# Mutating a minibinder against a Bacteroidaceae sigma-70 factor

The target is an RNA polymerase sigma-70 factor from Bacteroidaceae, or possibly one domain of it.

Target sequence: MNHTVEDLSLFNALRQGDANSFDHLFRRYYPMLCAYAHRLVSLEDAEEIVQEVMLWLWENRGDLIIESSLNQYLFKMTYRRVLNHLTREQVKTKAEAAFYERTQAALCEVDYGRFEELDRKIKEAMAALPDSYREAFVMHRFKELSYKEIAEVLDVSPQTVAYRIQQALKLLRVSLKDYLPMLVWLVG

Starting binder: SDQDTQLTMILLFSQYMSEQVDRIARRYGATEEQRRAALAEIDALAREADARARAGGSKAEFEALFERFLEEGVAVLRELKRLGLANQ

All structures and binding outcomes here are computed predictions, and none has been checked by experiment.

## p.Leu11Phe + p.Asp50Ala + p.Val74Ala

Predicted binding is reduced relative to the starting design, which remains the reference. In that design, binder Leu11 rests against target Phe137, Arg141 and Leu169, binder Asp50 forms a salt bridge with the same arginine, and binder Val74 meets target Leu186 and Val187. The mutant cannot be placed reliably, so its contacts offer no explanation.

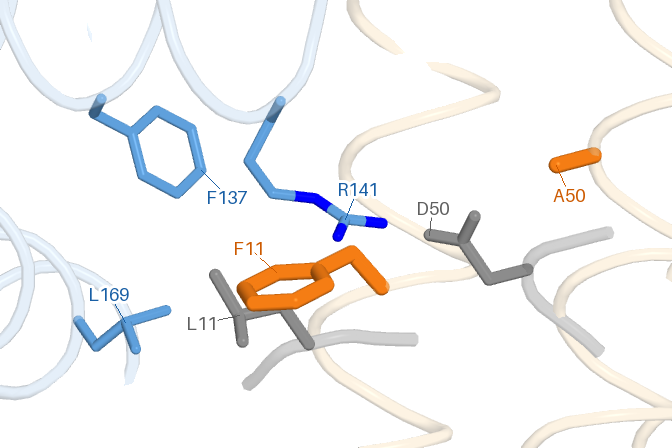
The sites of p.Leu11Phe + p.Asp50Ala, with old side chains in gray, new ones in orange and target Phe137, Arg141 and Leu169 in blue. Dashes in these pictures mark polar contacts in a single prediction; a bond that most other predictions lack is treated as absent in the text.

## p.Thr5Ala + p.Glu67Asn + p.Arg78Trp

This mutant far outperforms the start in silico and becomes the reference. The binder shifts, and its residue 78, on helix 3, trades hydrogen bonds to the backbone of target Leu186 and Val187 for packing against target Pro31, Cys34, Ala35 and Leu43. Binder Ala5 keeps target Ile122 and Lys123 but loses Asp119, while binder residue 67 leaves target Phe115. Nonpolar contact by the indole plausibly helps, though no mutation is isolated.

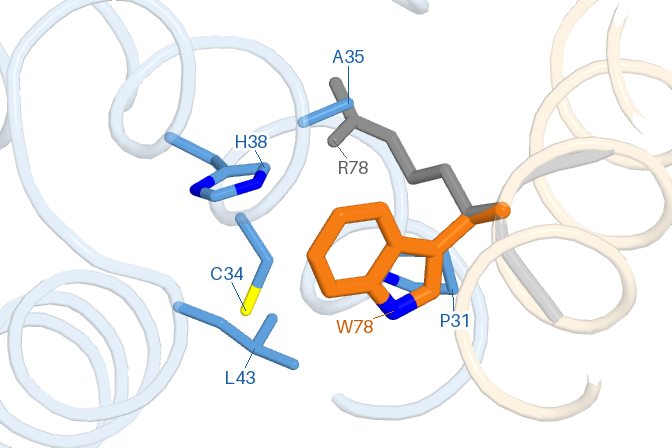
The p.Arg78Trp site by target Pro31, Cys34, Ala35 and Leu43, with the old binder overlaid on the new pose.

## p.Asp50Thr + p.Phe62Leu + p.Leu70Tyr

Predicted binding is greatly reduced. On binder helix 2, Thr50 offers target Arg141 a hydrogen bond in place of a salt bridge. Binder Leu62 only grazes target Phe115, where phenylalanine packed. These losses may outweigh the new contact of binder Tyr70 with target Leu183 and Leu186.

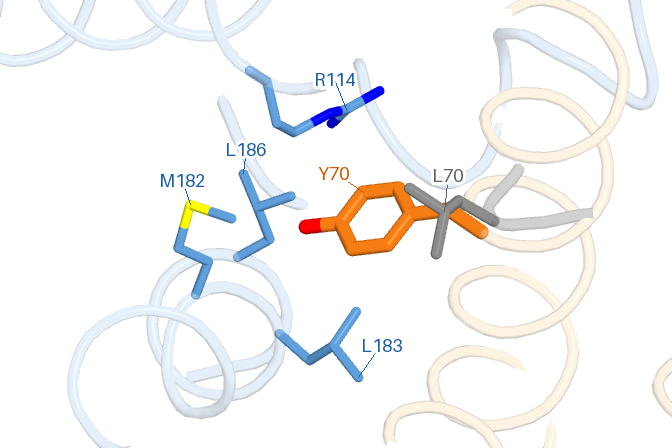
The p.Leu70Tyr site with target Arg114, Met182, Leu183 and Leu186.

## p.Tyr16Trp + p.Arg23Asn + p.Arg68Gln

The combination underperforms by a wide margin in silico. Binder Trp16 keeps target Leu180 and Leu183 but exchanges Val184 for Pro181, and binder Asn23 reaches target Val187. Binder residue 68 loses its salt bridge to target Glu6, along with an unfavorable neighbor, target Arg28. The pose changes, and binder Trp78 parts from target Pro31 and Cys34, which may add to the cost.

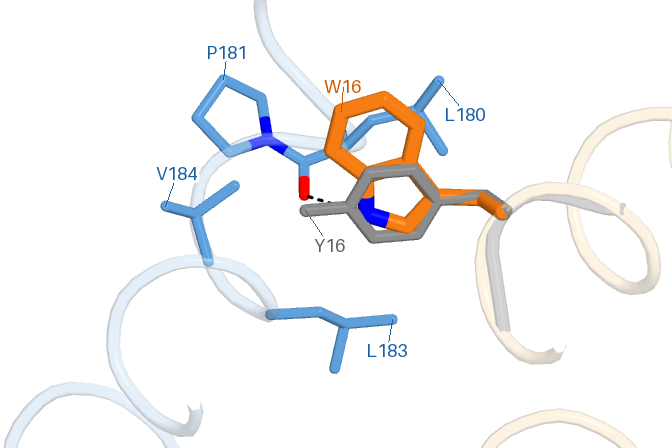
The p.Tyr16Trp site by target Leu180, Pro181, Leu183 and Val184, with the old binder superimposed.

## p.Leu11Phe + p.Leu70Ala + p.Leu85Phe

Predicted binding is sharply reduced, and no dependable complex emerges. In the reference, binder Leu70 brushes target Leu183 and binder Leu85 meets target Leu43. Both mutants carrying Phe11 lack a reliable pose, suggesting that a rigid ring fits poorly among target Phe137, Arg141 and Leu169, although neither tests it alone.

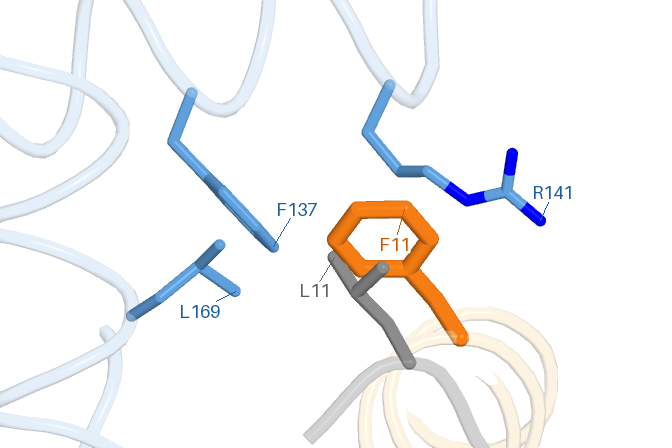
The p.Leu11Phe site among target Phe137, Arg141 and Leu169.

## p.Asp4Lys + p.Met9Phe + p.Arg23Gly

In silico, this mutant heavily underperforms the reference, and its placement is uncertain. Binder Met9 originally lies against target Phe115, Leu118, Asp119 and Ile122, where a flexible chain may fit better than a ring. Binder Lys4 reverses a charge beside target Phe142, and Gly23 could loosen binder helix 1.

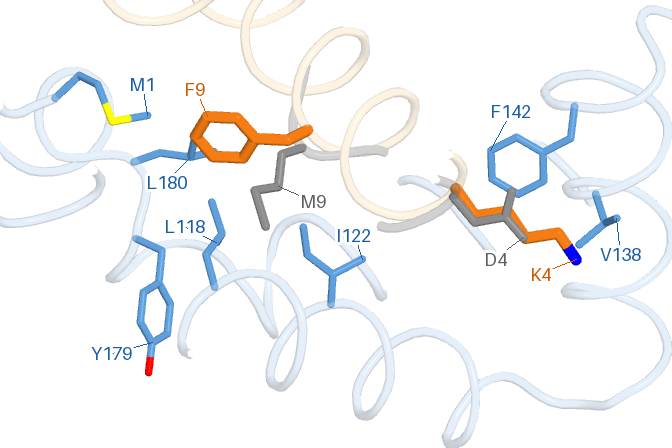
The sites of p.Asp4Lys + p.Met9Phe with target residues including Leu118, Ile122, Val138 and Phe142.

## p.Asp4Trp + p.Glu63Leu

Predicted binding is improved, and both mutations are carried forward. In an adjusted pose, binder Trp4 covers target Met126 and Val138 as well as Phe142, the aspartate's sole partner. Binder residue 63 gives up a hydrogen bond to target Asn2, keeps target Phe115 and gains Val110 and Tyr112. Both changes remove a carboxylate from nonpolar surroundings, a likely benefit because stripping water from a charge is costly.

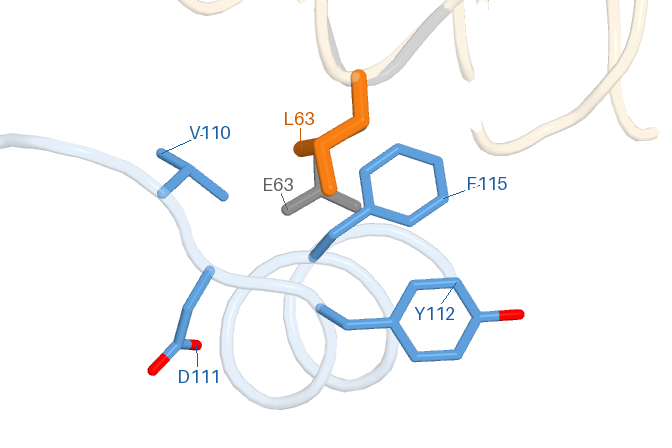
The p.Glu63Leu site by target Val110, Tyr112 and Phe115, with the old binder overlaid on the new pose.

## p.Trp4Asp + p.Trp78Arg

Restoring these two starting residues reduces predicted binding. Binder Asp4 retains only target Phe142. In the current reference, binder Trp78 lies against target Thr87, Tyr100, Leu186 and Val187, whereas arginine makes just glancing contacts in that region. Lost packing or restored charge at either site could be responsible.

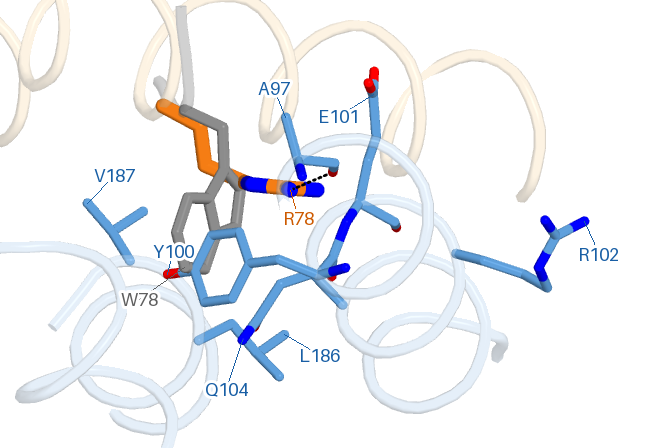
The p.Trp78Arg site with target Tyr100, Gln104, Leu186 and Val187.

## p.Ala5Thr + p.Phe13Tyr + p.Gly57Ile

The mutant underperforms in silico. Binder residue 5 moves its contacts from target Lys123 to Asp119 and Ile122. Binder Tyr13 keeps target Leu180 and Leu183 but swaps Leu176 for Leu118, and its hydroxyl may be unwelcome among leucines. Residue 57, in a binder loop, has no stable target partner before or after.

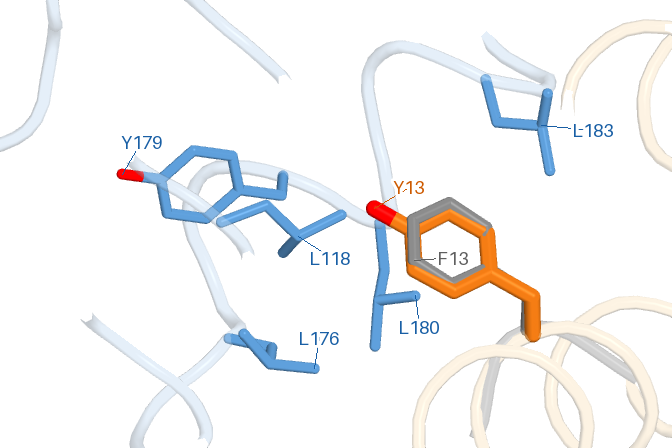
The p.Phe13Tyr site among target Leu118, Leu176, Leu180 and Leu183.

## p.Tyr16Phe + p.Phe62Leu

With this pair, predicted binding is reduced. The binder repositions, and its Phe16 keeps target Leu180 while exchanging Pro181 for Leu183 and Val184. Target Phe115 loses binder residues 62 and 9 and gains binder Asn67, probably a poor substitute for nonpolar cover.

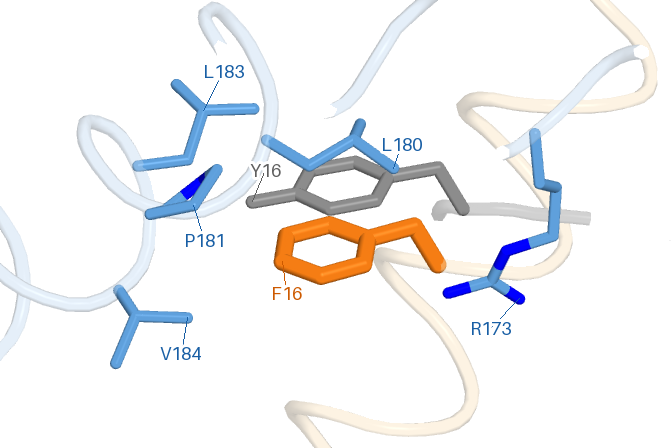
The p.Tyr16Phe site with target Leu180, Pro181, Leu183 and Val184.

## p.Trp4Gln + p.Leu63Ile

This mutant outperforms the reference in silico and replaces it. Binder Gln4 retains only target Phe142, and binder Ile63 holds target Tyr112 and Phe115 but releases Val110. These sparser contacts do not explain the gain. The result does suggest that a large ring is dispensable at binder position 4.

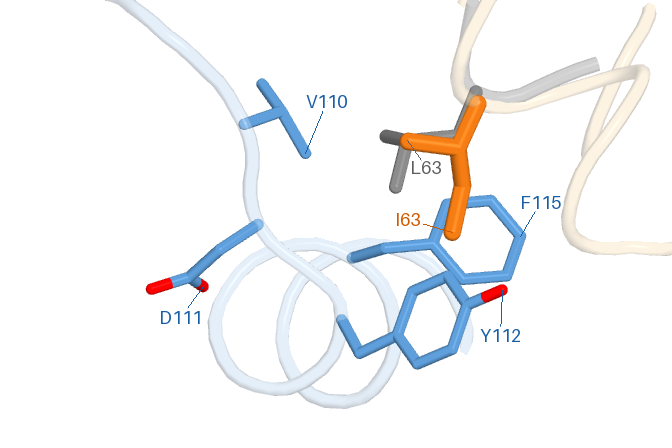
The p.Leu63Ile site with target Val110, Asp111, Tyr112 and Phe115.

## p.Asp2Asn + p.Val74Asp

Predicted binding is strongly reduced. Binder Asn2 removes a like-charge pairing with target Asp119, but turns the salt bridge to target Lys123 into a hydrogen bond. Binder Asp74 loses the valine's contact with target Gln104. In the altered pose, binder helix 1 also loses packing against target Leu169, Arg173 and Leu176, so the cost may be partly indirect.

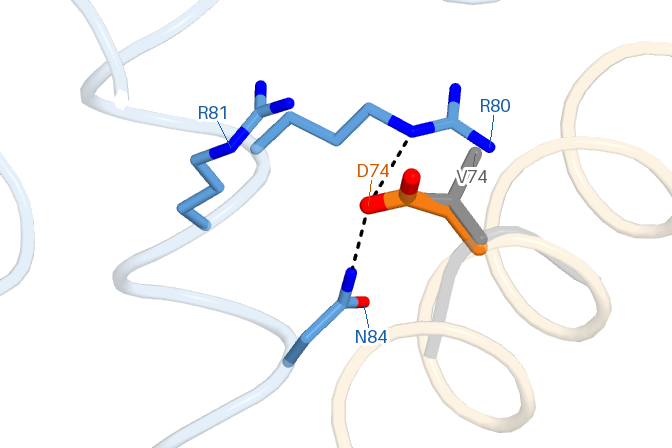
The p.Val74Asp site with target Arg80, Arg81 and Asn84, the old binder superimposed.

## p.Thr8Trp + p.Tyr16Gly + p.Glu19Asp

The triple mutant underperforms severely in silico. As the binder moves, its residue 8 leaves target Ile122 for Met126, Leu129, Phe137 and Leu172. Binder Gly16 has no side chain to cover target Leu180, Pro181 and Leu183, and binder Asp19, a methylene shorter than glutamate, loses the salt bridge to target Arg173. The new tryptophan contacts apparently cannot compensate.

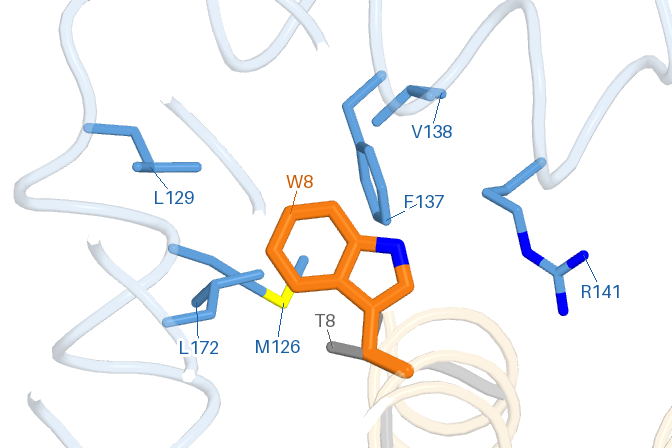
The p.Thr8Trp site by target Met126, Leu129, Phe137 and Leu172, with the old binder overlaid.

## p.Asp50Asn + p.Leu70Pro

Here predicted binding is much reduced. Binder Asn50 hydrogen-bonds to target Arg141 but cannot pair with its charge. Binder Leu70 only skims target Cys108, Val110 and Leu183, and Pro70 makes no lasting contact. Proline lacks a backbone hydrogen-bond donor and may distort helix 3, consistent with a shifted pose in which binder Phe13 loses target Leu176 and Leu183.

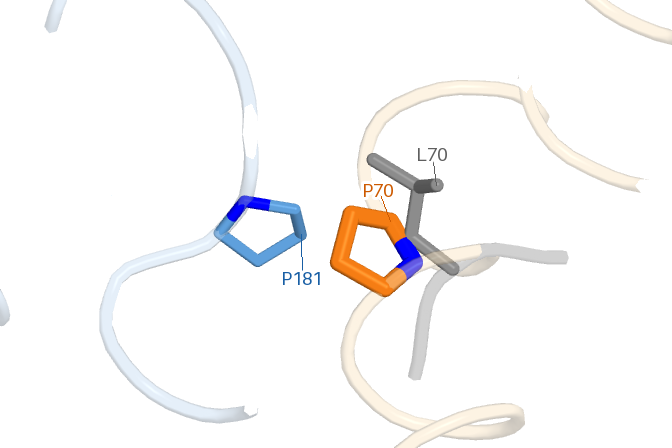
The p.Leu70Pro site with target Pro181, the old binder superimposed.

## p.Ser1Met + p.Phe66Ile

This pair greatly underperforms in silico. At the binder's N-terminus, Met1 reaches target Phe115, whereas serine lightly touched target Lys123. Binder Ile66 loses the ring's contact with target Val110. The binder settles differently and its Asp2 no longer pairs with target Lys123, so the new contact may come at the expense of established ones.

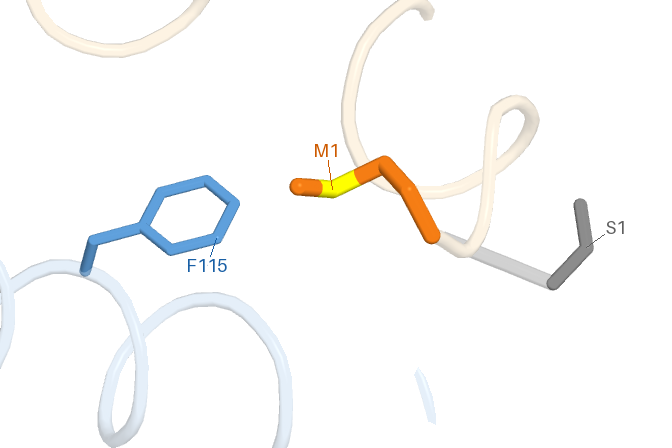
The p.Ser1Met site beside target Phe115, with the old binder overlaid.

## p.Arg23Ser + p.Ala75Arg

Predicted binding is reduced. Binder Ser23 loses the arginine's hydrogen bond to the backbone of target Gly188, and binder Arg75 loses the alanine's faint contact with target Glu101. Binder Ile24 and Lys81 also give up interactions with target Val187, suggesting a looser hold on the target's C-terminus.

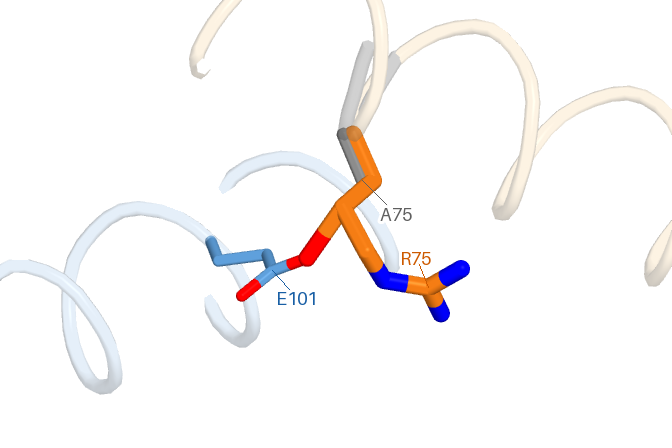
The p.Ala75Arg site with target Glu101.

## The final design: p.Asp4Gln + p.Thr5Ala + p.Glu63Ile + p.Glu67Asn + p.Arg78Trp

The best design is the reference established by p.Trp4Gln + p.Leu63Ile. It far outperforms the start in silico, and its interface is modelled with confidence.

Final binder: SDQQAQLTMILLFSQYMSEQVDRIARRYGATEEQRRAALAEIDALAREADARARAGGSKAEFIALFNRFLEEGVAVLWELKRLGLANQ

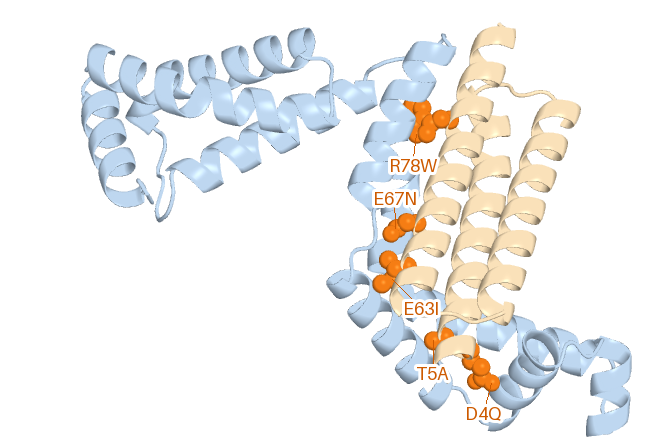
The final complex, with the target in pale blue, the binder in pale orange and side chains that differ from the start as orange spheres.

## What the predictions favor

Every mutant combines several changes, so preferences at single positions are inferences.

On binder helix 1, the predictions favor a nonpolar face with well-matched shapes. Its Met9 meets target Leu118 and Ile122, its Leu11 meets target Phe137 and Leu169, and its Leu12, Phe13 and Tyr16 cover the target's leucines from 172 to 183. Around this face, they favor acidic binder residues opposite basic target ones: Asp2 with Lys123, Glu19 with Arg173 and Asp50 with Arg141. Binder Arg23 supplies a long hydrogen-bond donor for the target's C-terminus, and neutral glutamine suffices at binder position 4.

On binder helix 3, they favor aromatic Phe62 and an aliphatic residue 63 against target Phe115, with binder Phe66 on target Val110. Binder Trp78 provides a broad surface for target Tyr100, Leu186 and Val187, although its partners vary between poses and are less certain.

The predictions argue against neutralizing or shortening the salt-bridging acids, putting rings at binder positions 8, 9 or 11, altering the aromatics at 13, 16, 62 or 66, and placing glycine or proline within the helices. Extra contact alone is a poor guide, since several mutants gain new packing while their predicted binding is reduced.